Mutating a minibinder against an SCP2 domain-containing protein

The target was an SCP2 domain-containing protein from Alphaproteobacteria.

Target sequence: MIDRFQDIQAWLEDQPHLLRLGRLFSETVLIEVEGEEIYLTFEKGRIVSVEAGPSRKTPWRFALRTDAEALEQFWQARPAPGFHDIFGLAKIGRGRIDGDILCLVKNLRFFKEVMALARHTEEGVA

Starting binder sequence: QNYSEEEKKLLKRLQRIALSEDDEEEALEEFEEALEENGFDTEDMKEEFEFLRIYFKKQLENQ

A model of the two together, with the target as the first chain:
């Protein structure tokens, strides 16, 4: 799981519109997937650290808690209905947000698009 | 969480919009307007607004 977020970290560097959109975002986000903890530390819209937990010392601003199947569906090139949007996971009971909701609301589009960077491209002949 | 007075006002406004019984399209426009007035770029935020409704409704149920 952590290698997908390391890919996101690398691909974000090639997304000038996201770097601009998130330029005021400098927080740590916790991604928890069935008990596996991944800490994403942002500085001015760049992911500067991807660290595996558990860690009782690492503060985080908000957390997304989900399951591996839901997240893998979200990352499919053509996700099933209800899995296309990371916030949509909460609507179908497969995702939960904890922590600073206003921080998340201020950065909804940025976080949504960053999480989608790991989405698979369509393979083969179209 | 230590919010400024401006942030508290925004949060209360967003909560009020999310829990309103207004027409869904009007509520979405109010949500986007609230974010724009606070300097956020907003376009096509229907999914984000629906998430926020779920979030605040659950908050009320847990009180």

Every structure and every effect on binding came from a computer model's assessment of the interface, and none was measured.

1. With the starting binder as the reference, the first candidate changed Leu11 to Gly, Glu50 to Phe and Leu52 to Phe. Leu11 had grazed the target's Ile101, Leu52 had rested against it, and Glu50 had formed a salt bridge with the target's Lys91. The predicted hold on the target was far looser. The model found no convincing placement for this binder. Glycine may have weakened the first helix, or the new rings may have fitted poorly, but these effects could not be separated.

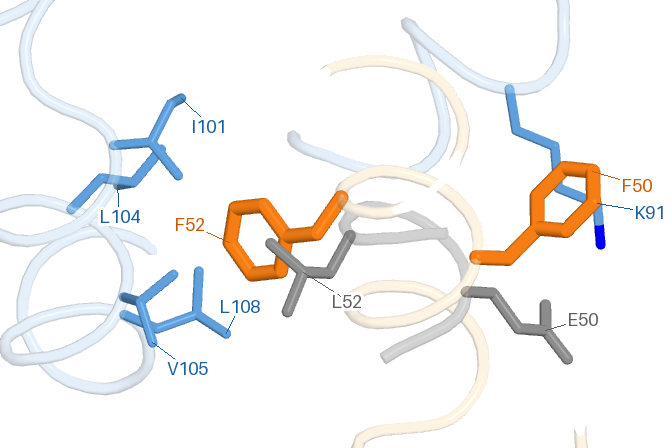
Leu52 to Phe and Glu50 to Phe, with old side chains in gray, new ones in orange, and target residues including Lys91 and Ile101 in blue. In every panel, a dashed line is a polar contact in that particular model; some don't hold up in repeat predictions, and the text doesn't count them.

2. The next candidate changed Phe51 to Val in the binder's third helix, where the ring had touched the target's Phe87, Ala90, Ile97, Ile101 and Leu104. The computed verdict was stabilizing for binding, and this became the reference. Valine touched only the target's Phe87 and Leu108, but the binder's Tyr55 gained contact with target Ile97 and a hydrogen bond to the backbone of target Gly99. A smaller hydrophobic side chain may have let the helix settle better, outweighing salt bridges lost with the target's Lys106 and Lys112.

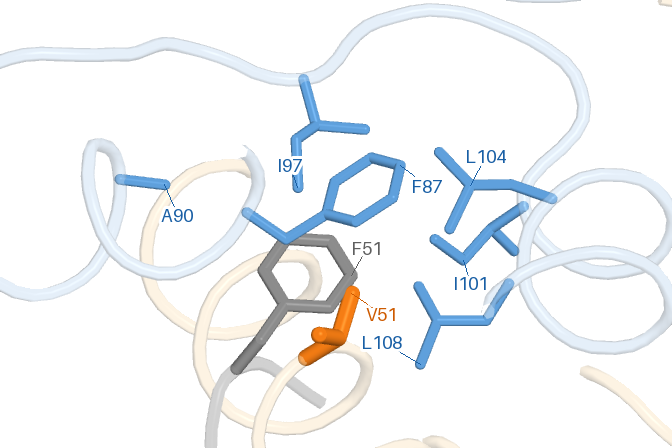
Phe51 to Val, among target residues including Phe87, Ile97 and Leu108.

3. Lys8 to Gln altered a residue in the binder's first helix that had no lasting contact with the target. For binding, the mutation was predicted to be neutral, and the reference stayed. Glutamine made no lasting contact either, which probably explained the indifference.

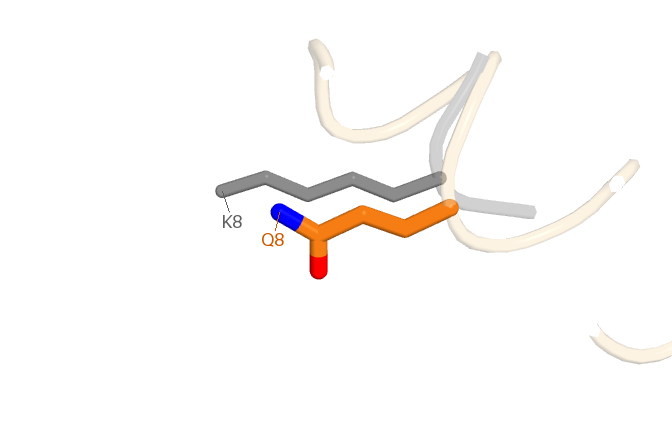
Lys8 to Gln, with no target residue near enough to be drawn.

4. This candidate combined Glu26 to Lys, Lys58 to Gln and Asn62 to Asp. Glu26 had made no regular contact, while Lys58 and Asn62 had only brushed the target's Arg96. The modelled hold was tighter, and all three mutations entered the reference. Gln58 lay against Arg96 and hydrogen-bonded to the target backbone at Gly95 and Ile97, Asp62 formed a salt bridge with Arg96, and Lys26 stayed out of the interface. Removing a positive charge and adding a negative one beside an arginine plausibly helped, though no mutation was tested alone.

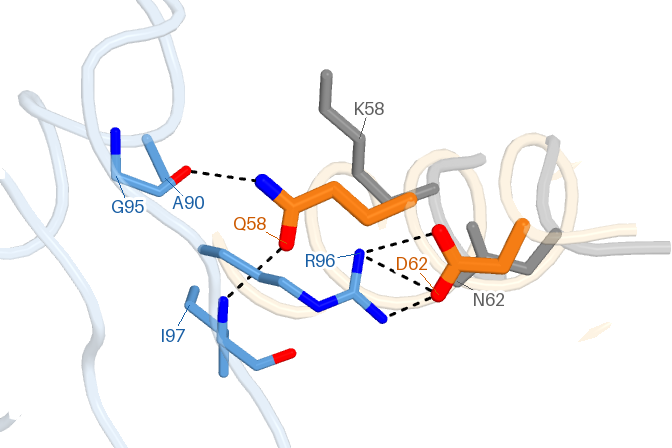
Lys58 to Gln and Asn62 to Asp, beside the target's Gly95, Arg96 and Ile97.

5. Next came Glu7 to Ile, Leu14 to Ile and Val51 to His. Glu7 had leaned on the target's Leu102, Leu14 had just reached it, and Val51 had sat against the target's Phe87 and Leu108. The predicted verdict was strongly destabilizing for binding, so the reference stood. No reliable arrangement of the complex emerged. A polar histidine facing a hydrophobic patch was one suspect, but the isoleucines could also have contributed.

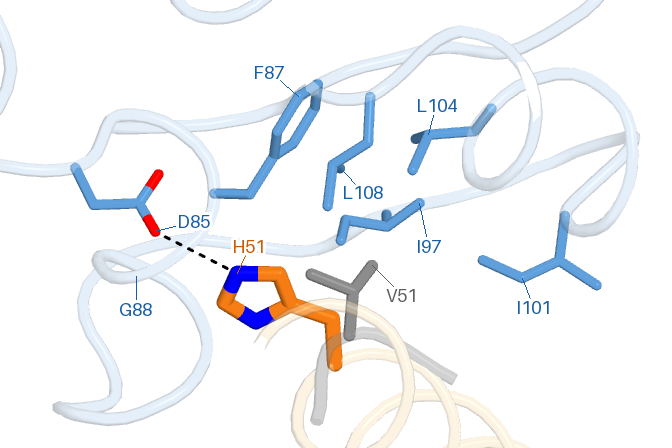
Val51 to His, with target residues including Asp85, Phe87 and Leu108.

6. Glu48 to Ile replaced a third-helix residue that had touched the target's Val105 and Leu108 and formed a salt bridge with its Arg109. For binding, this was predicted to be beneficial, and it was carried forward. Ile48 lay against Val105, the binder's Leu52 now did too, and the binder's Asp44 took over the pairing with Arg109. A nonpolar side chain probably suited this greasy surface better, particularly with another acid available for the arginine.

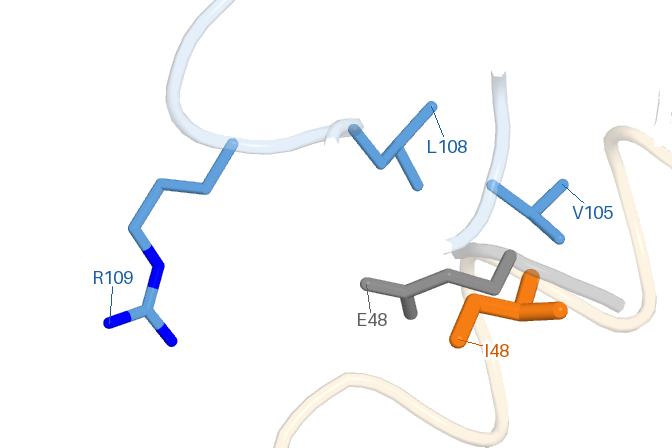
Glu48 to Ile, beside the target's Val105, Leu108 and Arg109.

7. Gln58 to Trp changed a binder residue that had rested on the target's Arg96 and hydrogen-bonded to its Asp98 and the backbone of its Ile97. The computed hold was looser, and glutamine stayed. Tryptophan touched the target's Ala90, Gly95 and Arg96 but made neither hydrogen bond. This strand of the target seemed to reward a polar partner more than added bulk.

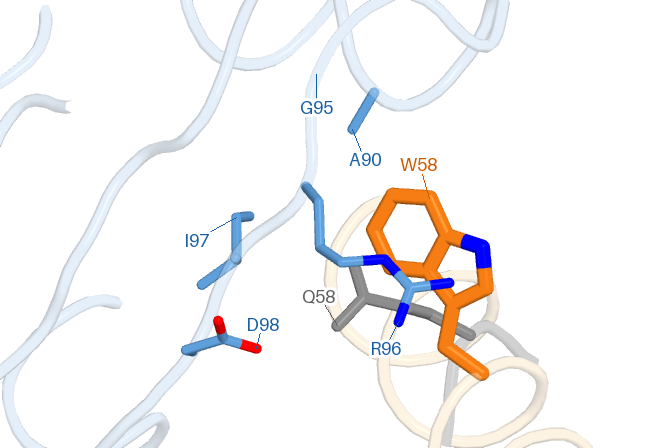
Gln58 to Trp, with target residues including Arg96, Ile97 and Asp98.

8. Phe40 to Leu altered a binder loop residue that had lain against the target's Lys106. The modelled verdict was neutral for binding, leaving the reference unchanged. Leucine kept the same contact, suggesting that it did not require an aromatic ring.

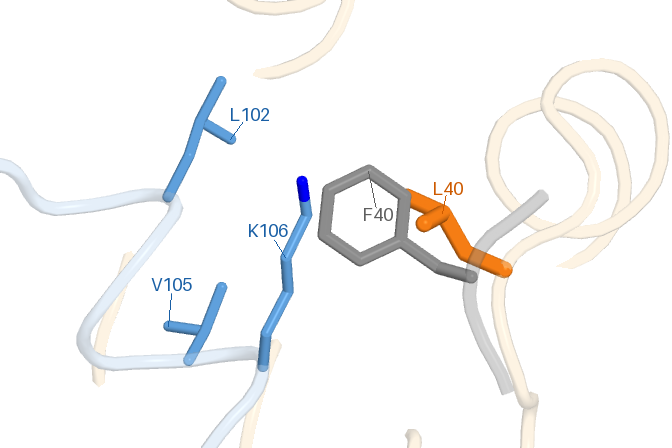
Phe40 to Leu, near the target's Leu102, Val105 and Lys106.

9. Tyr3 to Phe removed a hydroxyl near the binder's N-terminus. The tyrosine had touched the target's Asp100 and Leu102 and hydrogen-bonded to its backbone at Gly99 and Ile101. For binding, the mutation was predicted to be neutral, and it was not kept. Phenylalanine lost the hydrogen bonds but preserved the packing, so the ring seemed to be the more useful part.

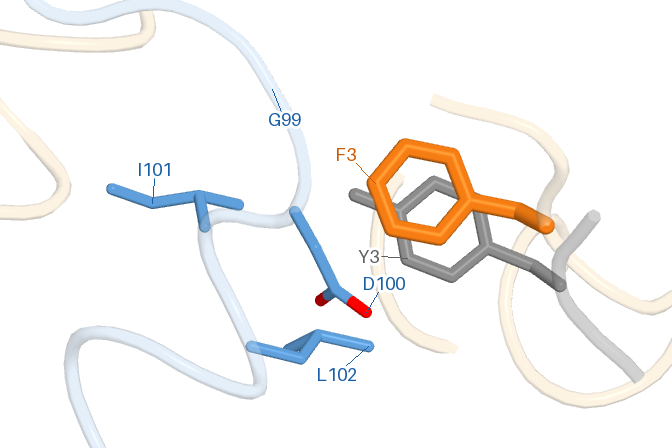
Tyr3 to Phe, beside the target's Gly99, Asp100, Ile101 and Leu102.

10. Glu50 to Asp shortened the binder side chain that had paired with the target's Lys91. The predicted hold was neither tighter nor looser, and glutamate remained. Aspartate made no persistent contact, which implied that this salt bridge contributed little, as is common for charges exposed to water.

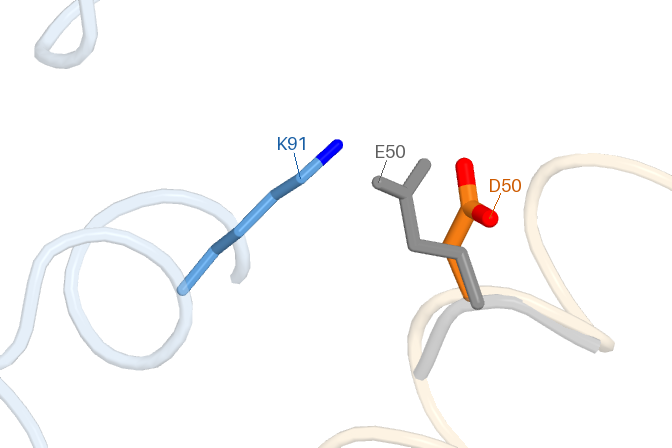
Glu50 to Asp, with the target's Lys91.

11. This candidate carried Phe40 to Asp, Val51 to Ala and Tyr55 to Glu. The phenylalanine had touched target Lys106, the valine target Phe87 and Leu108, and the tyrosine target Ile97 and Ile101. The computed verdict was strongly destabilizing for binding, and the candidate was dropped. The binder shifted, with Asp40 and Glu55 forming salt bridges to the target's Lys106 and Arg96, respectively, while Ala51 only skimmed the surface. The new charge pairs apparently could not replace the lost hydrophobic packing, though no single mutation could be blamed.

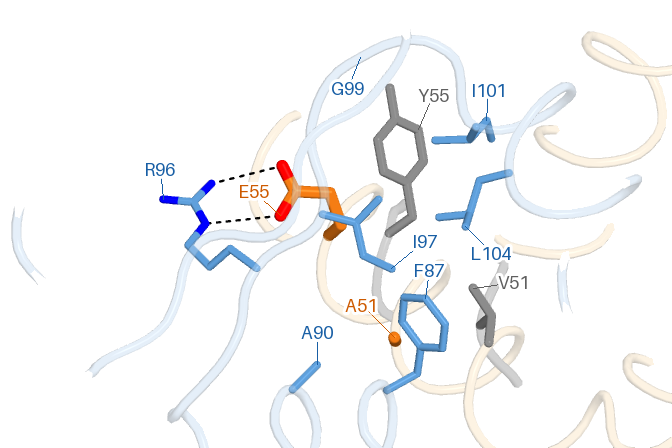
Val51 to Ala and Tyr55 to Glu, with target residues including Phe87, Arg96, Ile97 and Ile101.

12. Phe40 to Tyr added a hydroxyl to the binder ring resting on the target's Lys106. For binding, the predicted effect was neutral, and the reference stood. Tyrosine held the same contact, as leucine had, so several sizeable uncharged side chains appeared to serve equally well.

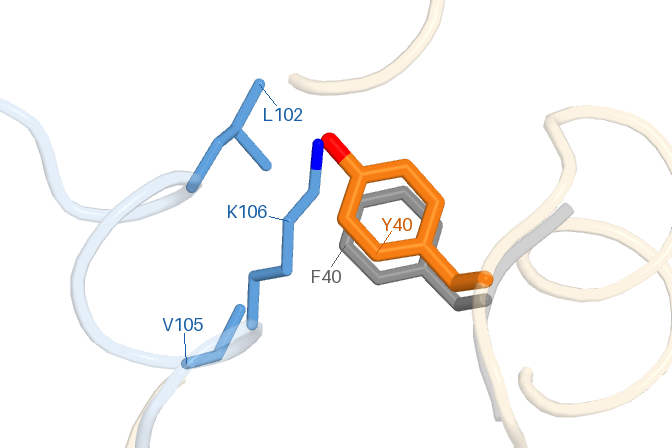
Phe40 to Tyr, near the target's Leu102, Val105 and Lys106.

13. Leu14 to Phe, Glu43 to Thr and Glu47 to Asp came together. Leu14 had scarcely reached target Leu102, Glu43 had paired with target Arg109, and Glu47 had paired with target Lys112 while lying near the like charge of target Asp85. The modelled hold was tighter, and this became the reference. Phe14 packed against Leu102, Thr43 made no lasting contact, and Asp47 kept its salt bridge without the close approach to Asp85. Better packing and less repulsion were both plausible causes, but their shares were unknown.

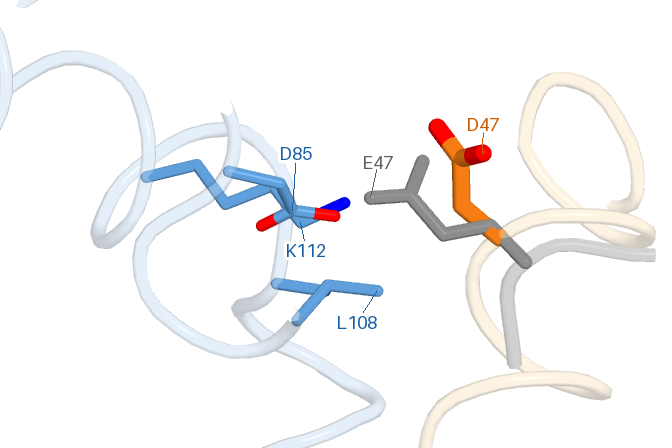
Glu47 to Asp, with the target's Asp85, Leu108 and Lys112.

14. The next candidate changed Gln1 to Asn, Leu11 to Trp and Val51 to Asn. Gln1 had hydrogen-bonded to target Asp100, Leu11 had touched target Leu102, and Val51 had met target Phe87 and Leu108. The predicted verdict was strongly destabilizing for binding, and none was retained. The model could not place the binder with confidence. A polar amide on the hydrophobic patch, or crowding by tryptophan, might have been responsible.

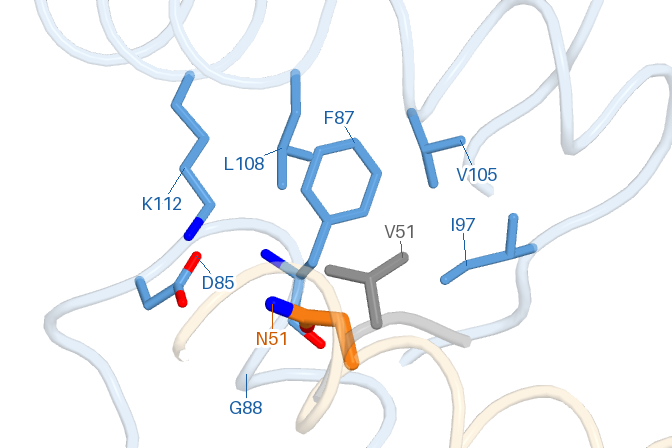
Val51 to Asn, with the candidate laid onto the earlier design's pose near target residues including Phe87 and Leu108.

15. Phe14 to Leu, Ile48 to Phe and Val51 to Leu exchanged one set of hydrophobic side chains for another. The originals had touched, respectively, target Leu102, target Val105 and Leu108, and target Phe87 and Leu108. For binding, the combination was predicted to be highly detrimental, and the reference stayed. Leu14 hardly reached Leu102, Phe48 kept the same partners, and Leu51 added the target's Ile97, Ile101 and Leu104. The contacts alone did not explain so large a loss. Extra bulk may have hindered the seating of the third helix, consistent with the earlier preference for valine over phenylalanine at position 51.

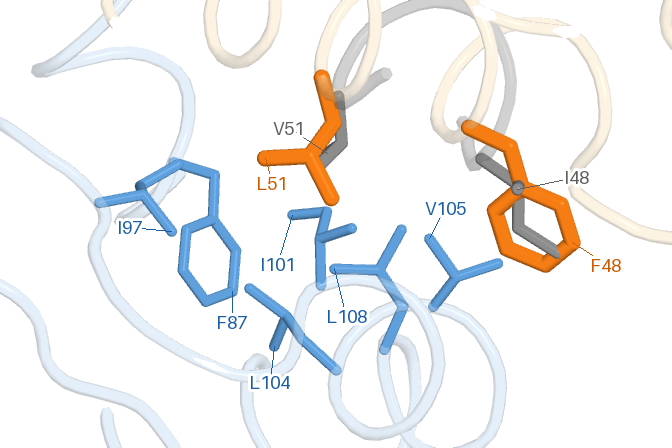
Val51 to Leu and Ile48 to Phe, among target residues including Phe87, Val105 and Leu108.

16. Tyr55 to Trp enlarged the binder ring that had lain against the target's Ile97 and Ile101. The computed hold was neither tighter nor looser, so tyrosine stayed. Tryptophan met the same isoleucines, suggesting that either aromatic side chain covered them adequately.

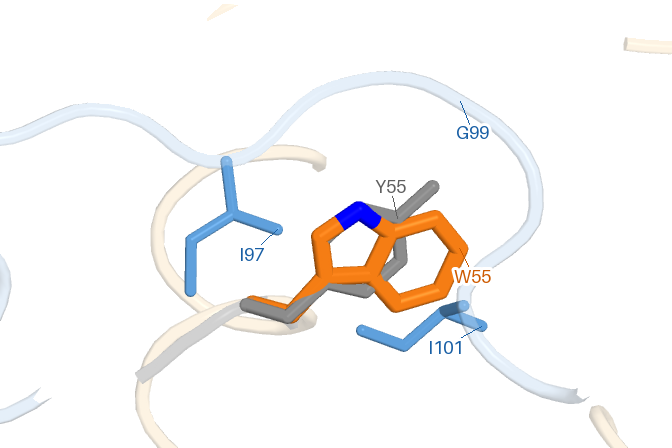
Tyr55 to Trp, beside the target's Ile97, Gly99 and Ile101.

17. Glu61 to Ala trimmed a residue late in the binder's third helix that had made no regular contact with the target. The modelled verdict was neutral for binding, and the reference was unchanged. Alanine also stayed clear of the interface, the likely reason that little happened.

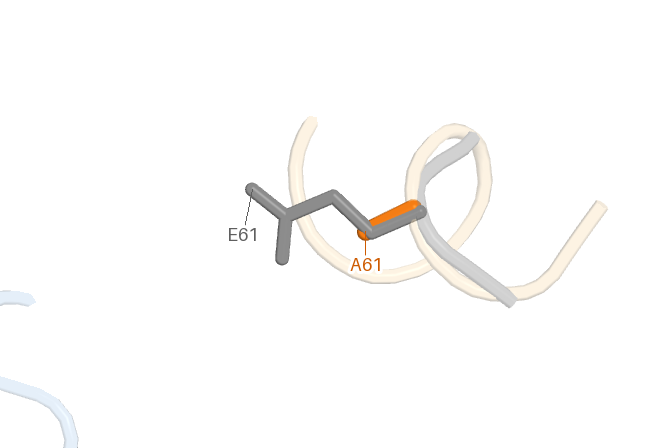
Glu61 to Ala, with no target residue near enough to be drawn.

18. This candidate combined Tyr3 to Thr, Glu7 to Ile and Phe40 to Asp. Tyr3 had engaged the target from Gly99 to Leu102, Glu7 had touched target Leu102, and Phe40 had rested on target Lys106. For binding, the set was predicted to be highly detrimental, and it was discarded. Thr3 lost contact, Ile7 still touched Leu102, and Asp40 gained a salt bridge with Lys106. The binder's Gln1 and Phe14 also lost their packing. Removing the ring at position 3 was a plausible cause, although the other mutations were never tested alone.

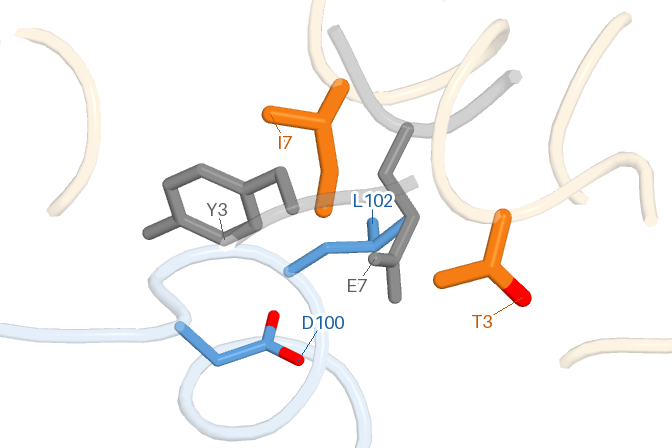
Tyr3 to Thr and Glu7 to Ile, with the old binder laid onto the new pose beside the target's Asp100 and Leu102.

The best design overall was candidate 13, whose predicted binding was far better than the starting binder's and whose interface was modelled with confidence. It carried Leu14 to Phe, Glu26 to Lys, Glu43 to Thr, Glu47 to Asp, Glu48 to Ile, Phe51 to Val, Lys58 to Gln and Asn62 to Asp.

Final binder sequence: QNYSEEEKKLLKRFQRIALSEDDEEKALEEFEEALEENGFDTTDMKDIFEVLRIYFKQQLEDQ

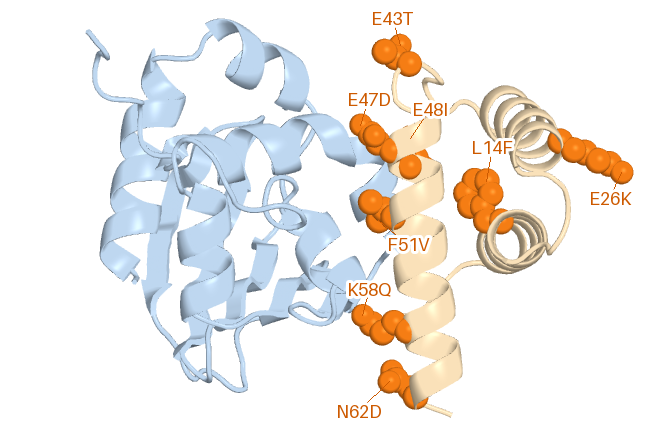
The whole final complex, with the target in pale blue, the binder in pale orange and the side chains that differ from the start as orange spheres.

Against this target, the predictions favored a third helix with a well-fitted hydrophobic face. That meant compact, branched side chains at binder positions 48 and 51, facing the target's Phe87, Val105 and Leu108, and an aromatic residue at 55, over its Ile97 and Ile101. Ile48 and Val51 had the clearest support, since each improved predicted binding as a single mutation. Around the target's Leu102, the favored design had an aromatic ring at binder position 3 and, on less direct evidence, phenylalanine at 14. Position 40 accepted phenylalanine, leucine or tyrosine.

Around this core, the predictions favored glutamine at binder position 58 for hydrogen bonds to the target's strand. Aspartates at 47 and 62, facing the target's Lys112 and Arg96, each arrived in a favorable combination. The predictions disfavored tryptophan at 58, along with combinations that made position 51 polar, tiny or bulkier, or that removed the ring at 3 or 55. Extra salt bridges did not rescue predicted binding in the candidates that gave up those rings.